The binder covers a helical face of the Clp R domain of the chaperone ClpB from Brucella suis biovar 1, together with a neighbouring loop. All structures and binding effects described here are inferred by computation, not observed in experiments.

Target sequence: IEKYTERVRGFIQSAQTFALSSGNQQFTPEHILKVLIDDDEGLAASLVERAGGRVGDVRMGLQSALEKLPKVSGGNDQLYLSQPLAKVFSLAEELASKAGDSFVTVERLLTALAMEKSAKTSEILSAAGVTPTALNRVINDMRKG

Starting binder, a nanobody of 122 residues: EVQVVESGGGLVQPGGSLRLSCAASGFTLSSSNRIMGWYRQAPGNQHERVAIINSYGTAYYPDSVKGRFTISRDNAKNTGYLQMNSLKSEDTAVYYCATFEFRGFTVKLDYWGQGTQVTVSS

A model of the two together, with the target as the first chain:
Amino acid sequence: IEKYTERVRGFIQSAQTFALSSGNQQFTPEHILKVLIDDDEGLAASLVERAGGRVGDVRMGLQSALEKLPKVSGGNDQLYLSQPLAKVFSLAEELASKAGDSFVTVERLLTALAMEKSAKTSEILSAAGVTPTALNRVINDMRKG
Amino acid sequence: EVQVVESGGGLVQPGGSLRLSCAASGFTLSSSNRIMGWYRQAPGNQHERVAIINSYGTAYYPDSVKGRFTISRDNAKNTGYLQMNSLKSEDTAVYYCATFEFRGFTVKLDYWGQGTQVTVSS
Repeated sequence: IEKYTERVRGFIQSAQTFALSSGNQQFTPEHILKVLIDDDEGLAASLVERAGGRVGDVRMGLQSALEKLPKVSGGNDQLYLSQPLAKVFSLAEELASKAGDSFVTVERLLTALAMEKSAKTSEILSAAGVTPTALNRVINDMRKG
Repeated sequence: EVQVVESGGGLVQPGGSLRLSCAASGFTLSSSNRIMGWYRQAPGNQHERVAIINSYGTAYYPDSVKGRFTISRDNAKNTGYLQMNSLKSEDTAVYYCATFEFRGFTVKLDYWGQGTQVTVSS
């Protein structure tokens, strides 16, 4: 968790809060993508658009996927890290390291969500027209400018 | 001595308002690693979450109370609040304050209060 920027730590905490509020026991990639796309400052949504994606399709795919997640009646005492999300975090850390970043940023986390095949978010993003290659190109262009 | 204590419950008519308080002692609500929430339980039912707020101020509500209930925190007073407006008979329940602690990528229930009764009746 210390490898992440303060902004990303905030998104992770918001996604954990959202998962608890939804009655889910598993913390999933869908929860992360949901809070990133819903962010008021719109960085993730902007990256999706600039990569040629359709943010509306992402939102629709997320709504469908989140509705299908198991819910626990009687309240949640704990939230457990799902295996797909653990892989997303590992991949995001690898992407940041390869890019020479000191910390994992929103951009790297979004790219990992698109790349990790075990995560439903890769399928959602692909269906919305977002590829990891296009995201990398957009991110590289932003960092040069 | 480490606890959360709810207050502010009572009897109110439909359409009325109440403000519940959750006073924390023995620990700090403002810790960046804590979530605070309000839950309610009517007789014969399981607990229902009615509000959750994280350390960054982001709040979530179920549809049953969205637009009527507002959760907030006053870090200087180490106290959380639930403002309940436009109350309905269906809101009658014991209301509990709860805290959760972030532990890396997991979250675990920390403290749970003893509850305060809210009764909405004419």

Residues are numbered sequentially along each chain, not by an antibody scheme. At the start, the binder's CDR2 lies along the target helix from E6 to S21, while CDR3 reaches across it and pairs with the backbone of the target loop at D77 and L79. Each candidate is made from the working design, the best so far, and compared with it. All mutations are in the binder.

Binder G104, in CDR3, only grazes target Q16. Is the G104→K candidate worse at binding than the starting design?

Prediction: Yes, it is worse. No reliable pose emerges, so the cause is uncertain, though the loop may need glycine's small size or backbone freedom.

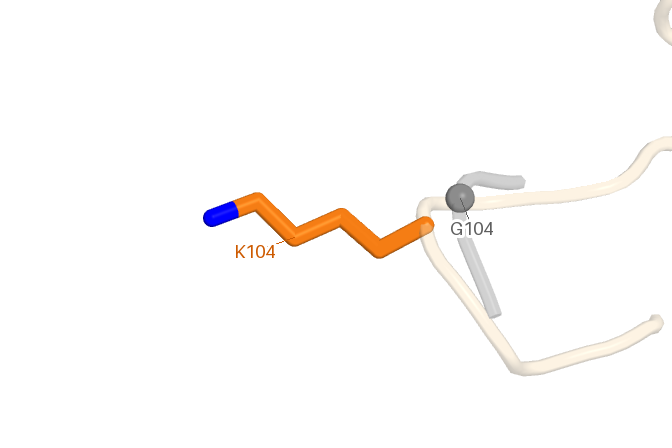
G104→K, with the old side chain gray and the new one orange; target residues are blue in close-ups, but none is near enough to appear here. In every panel, a dashed line is a polar contact in that particular model; the discussion ignores those that don't recur across predictions.

The backbone of binder S32 hydrogen-bonds to target Q13, and binder Y60 rests on target T17, F18 and S21. Binder F105 nestles among target I1, Y4, I12, L81 and F89. Do S32→N, Y60→A and F105→W leave binding unchanged?

Prediction: No, binding goes down slightly. The candidate cannot be placed with confidence, and no single mutation can be blamed.

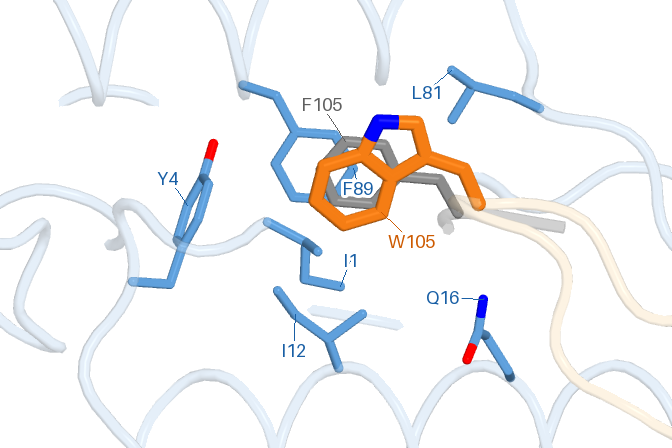
F105→W with target I1, Y4, I12, Q16, L81 and F89.

In CDR2, N54 contacts target Q13, S14 and T17, while Y56 hydrogen-bonds to target E6 and lies against G10 and Q13. In CDR3, K108 touches target Q78. Do N54→L, Y56→H and K108→S impair binding?

Prediction: Yes, binding is impaired. Leucine cannot form asparagine's side-chain hydrogen bonds, which may contribute, but the pose is too uncertain to tell.

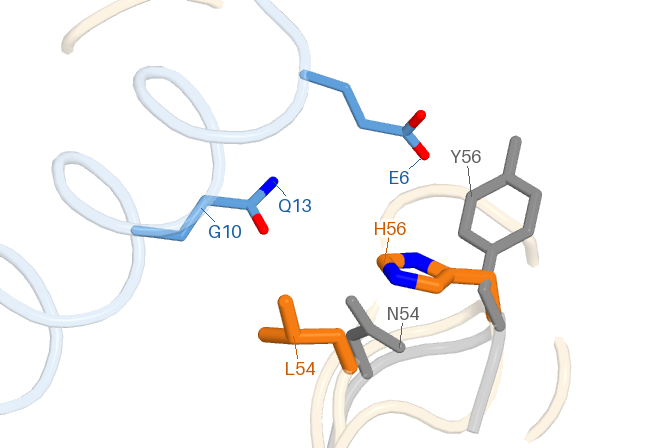
N54→L and Y56→H near target E6, G10 and Q13, with the old binder laid onto the new pose.

Binder T106 only brushes target Q16, L79 and L81, while binder Y56 and K108 still meet the helix and loop respectively. Do Y56→H, T106→L and K108→H give better affinity?

Prediction: No, poorer affinity. There is no dependable pose to explain the loss, and the starting sequence remains the working design.

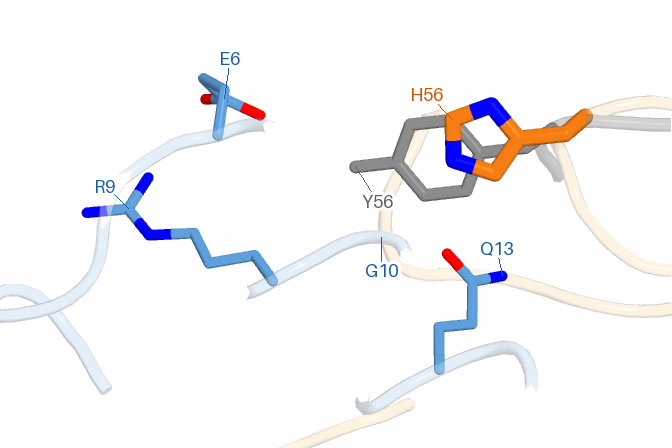
Y56→H with target E6, R9, G10 and Q13.

Binder Y56 reaches target E6, and binder F100 leans on target L20. Binder V107 touches target Q16, L20 and L79, pairing with the L79 backbone. Is a candidate with Y56→G, F100→G and V107→A worse at binding?

Prediction: No, it is better, and it becomes the working design. Neither glycine holds a steady contact, and A107 keeps only the backbone pairing. New hydrogen bonds join binder Y39, R49 and G104 to target N76, G74 and Q16 respectively. Removing bulk may let the framework settle against the target loop, although the credit cannot be divided among the mutations.

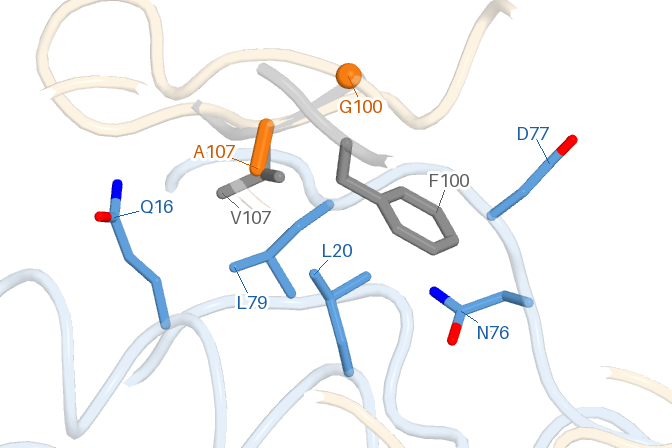
V107→A and F100→G with target Q16, L20, N76, D77 and L79.

Binder L109, in CDR3, lies against target D77 and pairs with its backbone. Does L109→H leave binding unchanged?

Prediction: No, binding goes down sharply. Histidine keeps the pairing and adds a hydrogen bond to D77, but the framework loses its recent bonds to target N76 and G74. A local polar gain may come at the expense of the wider fit along the loop.

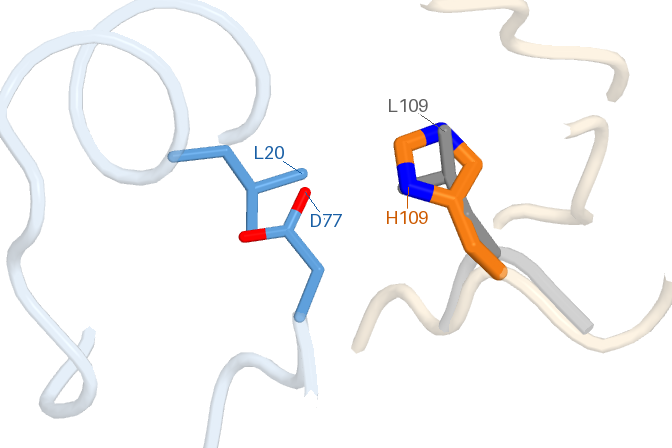
L109→H with target L20 and D77.

Binder A107 holds target L79 through its backbone alone. Does A107→V impair binding?

Prediction: No, it improves binding, and valine is carried forward. It keeps the backbone bond and presses against target L20 and L79, probably burying more hydrophobic surface. This suggests that the earlier gain came from one or both glycines.

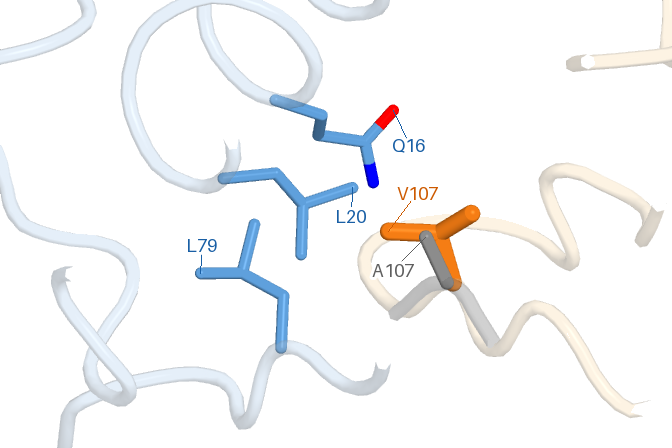
A107→V with target Q16, L20 and L79.

Binder S32 bonds through its backbone to target Q13, binder F102 covers target Q13 and Q16, and binder D110 has no lasting contact. Do S32→D, F102→I and D110→N give better affinity than the working design has?

Prediction: No, far poorer affinity. D32 keeps the backbone bond and N110 stays unengaged, but I102 no longer reaches target Q16, and binder V107 slips off target L20. Reduced packing on the helix is a plausible cause, though no mutation is tested alone.

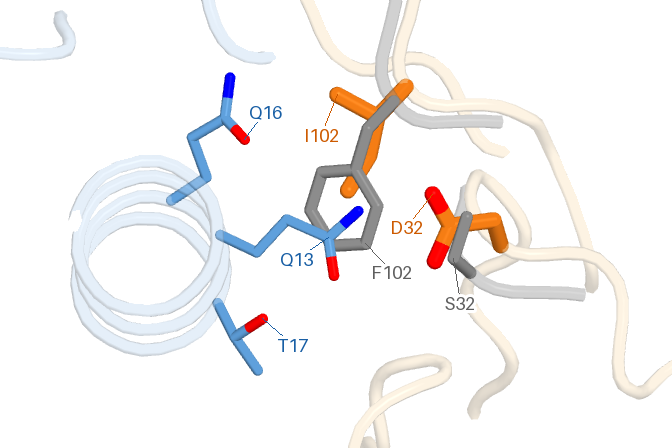
F102→I and S32→D with target Q13, Q16 and T17.

Binder V107 sits against target L20 and L79. Is the V107→H candidate worse at binding than the working design?

Prediction: Yes, it is much worse. No trustworthy pose is found. A larger, more polar ring probably fits badly beside these leucines, where the backbones must come close to pair.

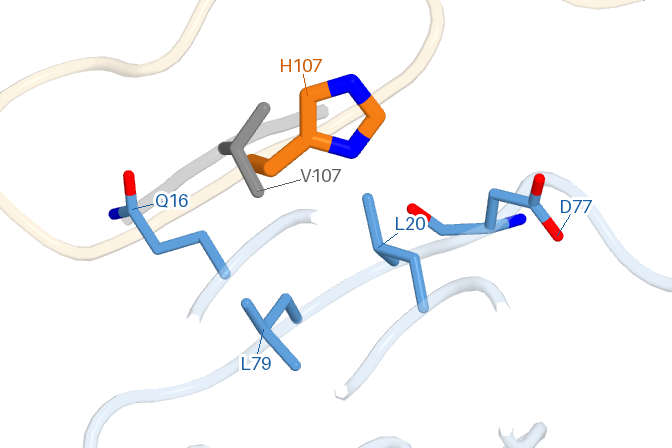
V107→H with target Q16, L20, D77 and L79.

In CDR2, T58 skims target S14 and T17, and Y60 spans target T17, F18 and S21. Binder L109 pairs with target D77. Do T58→F, Y60→T and L109→W leave binding unchanged?

Prediction: No, binding falls steeply. F58 covers target S14, T17 and F18, and T60 hydrogen-bonds to target S21. W109 still touches D77 but loses the backbone pairing, while binder R49 leaves S21 and forms a salt bridge with D77. The broken pairing may outweigh the gains, but the effects cannot be separated.

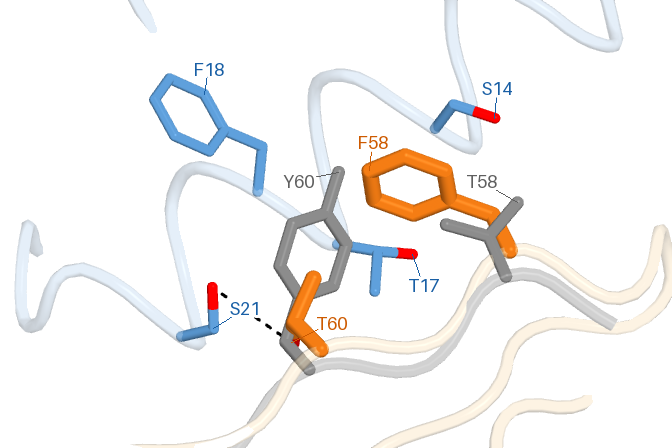
Y60→T and T58→F with target S14, T17, F18 and S21.

Binder T106 makes only glancing contact with target Q16, L79 and L81. Does T106→D impair binding?

Prediction: No; binding is left about as it was. Aspartate hydrogen-bonds to the backbone of target L81, and binder H47 meets target G75. These additions bring no clear benefit, perhaps because taking a carboxylate out of water has a cost. The working design keeps threonine.

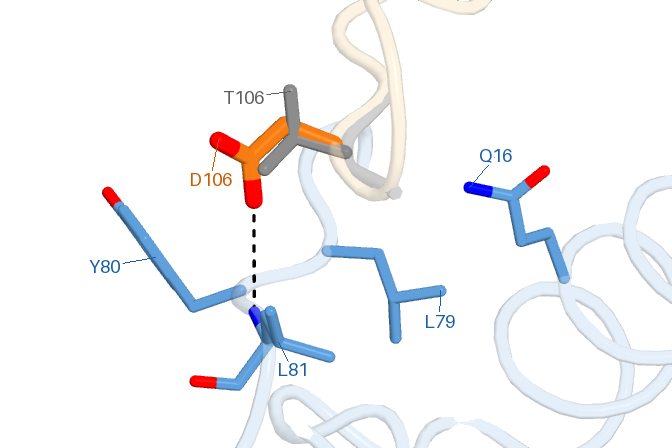
T106→D with target Q16, L79, Y80 and L81.

Binder G56 has no steady partner, T106 barely reaches the target, and L109 pairs with target D77. Do G56→R, T106→D and L109→M give better affinity?

Prediction: Yes, better affinity, and all three enter the working design. R56 forms a salt bridge with target E6 and rests on G10, despite the like charge of target R9 nearby. D106 touches target Y80 and bonds to the L81 backbone. M109 preserves the pairing with D77, which binder Y39 now also engages, while binder V107 loses target L20. Since T106→D alone changes little, the gain probably needs R56, M109 or both.

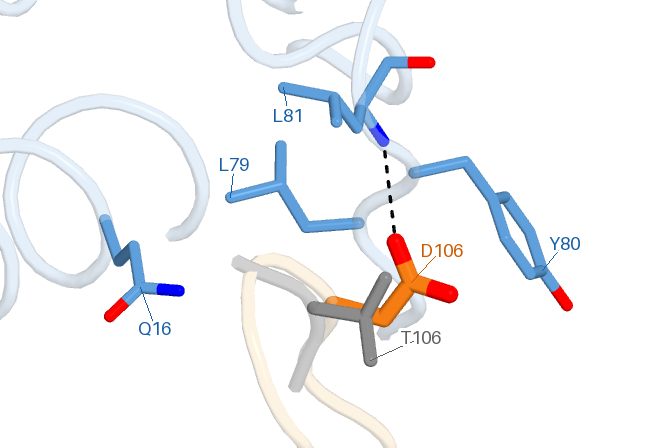
T106→D with target Q16, L79, Y80 and L81.

Binder R56 now bridges to target E6, binder D106 meets target Y80 and L81, and binder M109 holds target D77. Is a candidate with R56→G, D106→S and M109→L worse at binding?

Prediction: Yes, it is worse. G56 loses the salt bridge, and S106 trades the loop contacts for a backbone bond to target Q16. L109 keeps its pairing, but binder Y39 leaves D77. Any of these losses could contribute.

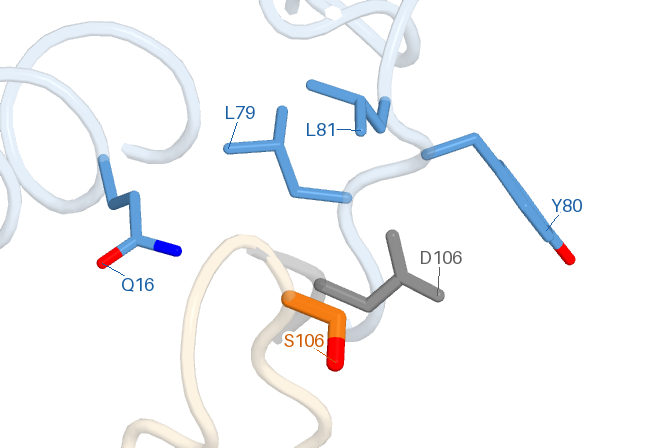
D106→S with target Q16, L79, Y80 and L81.

Binder I35, in CDR1, lightly touches target T17 and L20. Binder Y60 covers target T17, F18 and S21, and binder M109 lies on target D77. Do I35→W, Y60→W and M109→K leave binding unchanged?

Prediction: No, binding drops greatly. W35 reaches target L20, and K109 adds a salt bridge to D77 and a bond to target G75. However, W60 retains only S21, and binder R49 stops packing against D77. Poorer helix coverage or competition between lysine and R49 might be responsible; the contacts do not settle it.

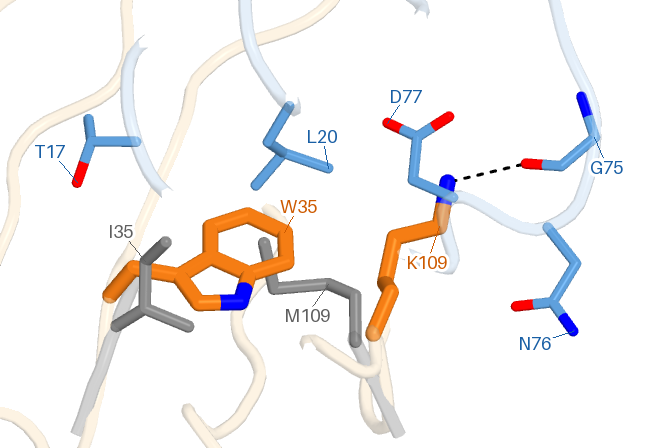
M109→K and I35→W with target T17, L20, G75, N76 and D77.

In the working design, binder V107 touches target Q16 and L79 and pairs with the L79 backbone. Does V107→A impair binding?

Prediction: No, it improves binding slightly, and alanine is carried forward. Only the backbone bond remains at this position, but binder I35, T58 and F105 gain contact with target L20, S14 and F27 respectively. The earlier preference for valine is reversed, possibly because valine has already lost its L20 contact in this setting and a smaller side chain lets other residues settle.

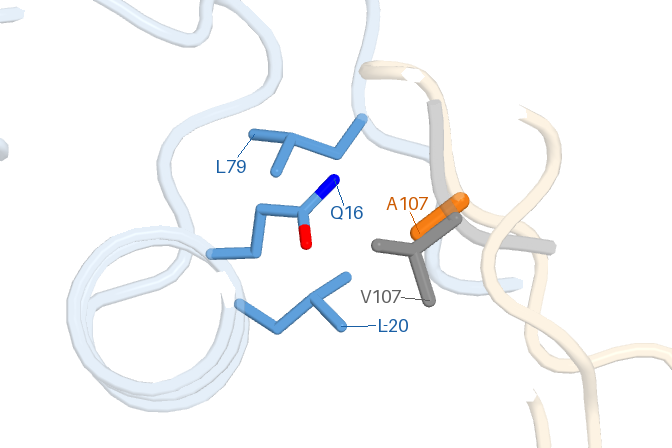
V107→A with target Q16, L20 and L79.

Binder Y60 lies across target T17, F18 and S21 and hydrogen-bonds to the S14 backbone. Does Y60→S give better affinity?

Prediction: No, about equal affinity, so tyrosine stays. Serine touches T17 and hydrogen-bonds to S21, which may make up for the missing ring on this partly polar stretch of helix.

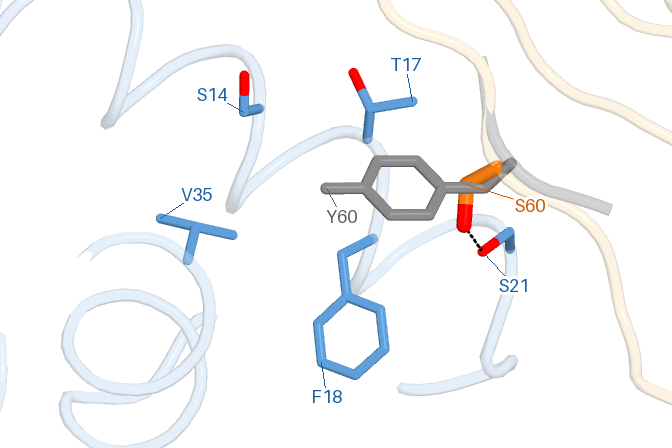
Y60→S with target S14, T17, F18, S21 and V35.

Binder R56 bridges to target E6 and also contacts R9, G10 and Q13. Binder E101 has no steady contact, and binder M109 pairs with target D77. Is a candidate with R56→G, E101→D and M109→L worse at binding?

Prediction: Yes, it is far worse. G56 merely grazes Q13, and D101 remains unengaged. L109 keeps its pairing, but binder Y39 again shifts from target D77 toward G75 and N76. Both candidates that remove R56 and M109 together lose ground, suggesting that at least one of these residues matters.

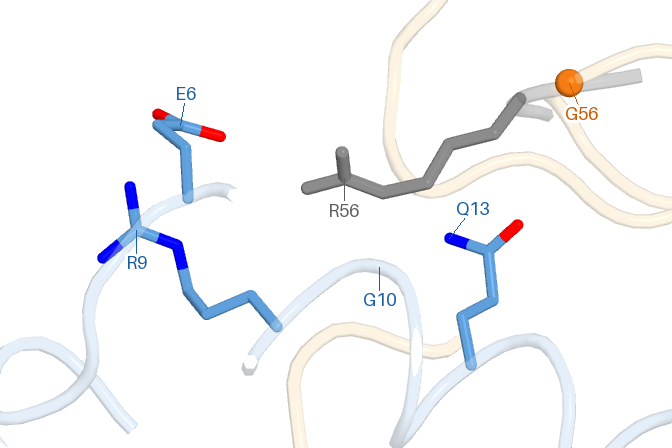
R56→G with target E6, R9, G10 and Q13.

Binder T58 rests against target S14. Does T58→S leave binding unchanged?

Prediction: Yes, essentially unchanged, and threonine stays. Serine keeps the contact and adds a hydrogen bond to S14, so threonine's methyl group seems dispensable.

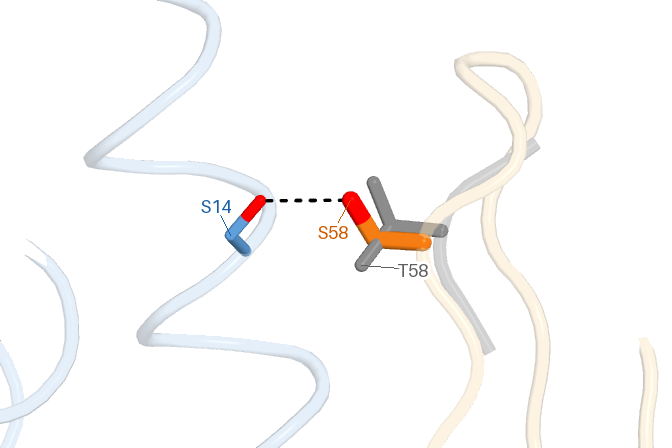
T58→S with target S14.

The best design overall carries Y56→R, F100→G, T106→D, V107→A and L109→M. It is predicted to bind far better than the start, and its interface is modelled with confidence.

Final sequence: EVQVVESGGGLVQPGGSLRLSCAASGFTLSSSNRIMGWYRQAPGNQHERVAIINSRGTAYYPDSVKGRFTISRDNAKNTGYLQMNSLKSEDTAVYYCATGEFRGFDAKMDYWGQGTQVTVSS

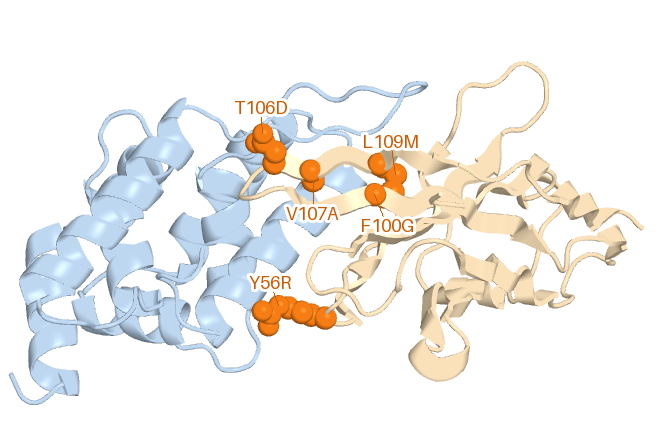
The whole final complex, with the target pale blue, the binder pale orange and the side chains that differ from the start as orange spheres.

Along the target loop, the predictions favor a CDR3 whose backbone pairs with target L79 and D77 through binder positions 107 and 109. Position 107 suits a small hydrophobic side chain, alanine or valine depending on its surroundings, and 109 suits a nonaromatic hydrophobic one such as methionine or leucine. Framework Y39 and R49 supply polar partners for D77. Binder F105 occupies the hydrophobic patch around target I12, L81 and F89, while D106 adds a loop bond that brings little predicted benefit alone.

Along the helix, the best design has arginine at binder position 56 facing target E6, phenylalanine at 102 over target Q13 and Q16, and no side chain at 100, although these positions are only ever changed alongside others. Binder positions 58 and 60 each tolerate serine. The predictions argue against lysine at 104 and histidine at 107 or 109 and, less directly, against tryptophan or lysine at 109. They favor a close fit across both helix and loop over any single added hydrogen bond or salt bridge.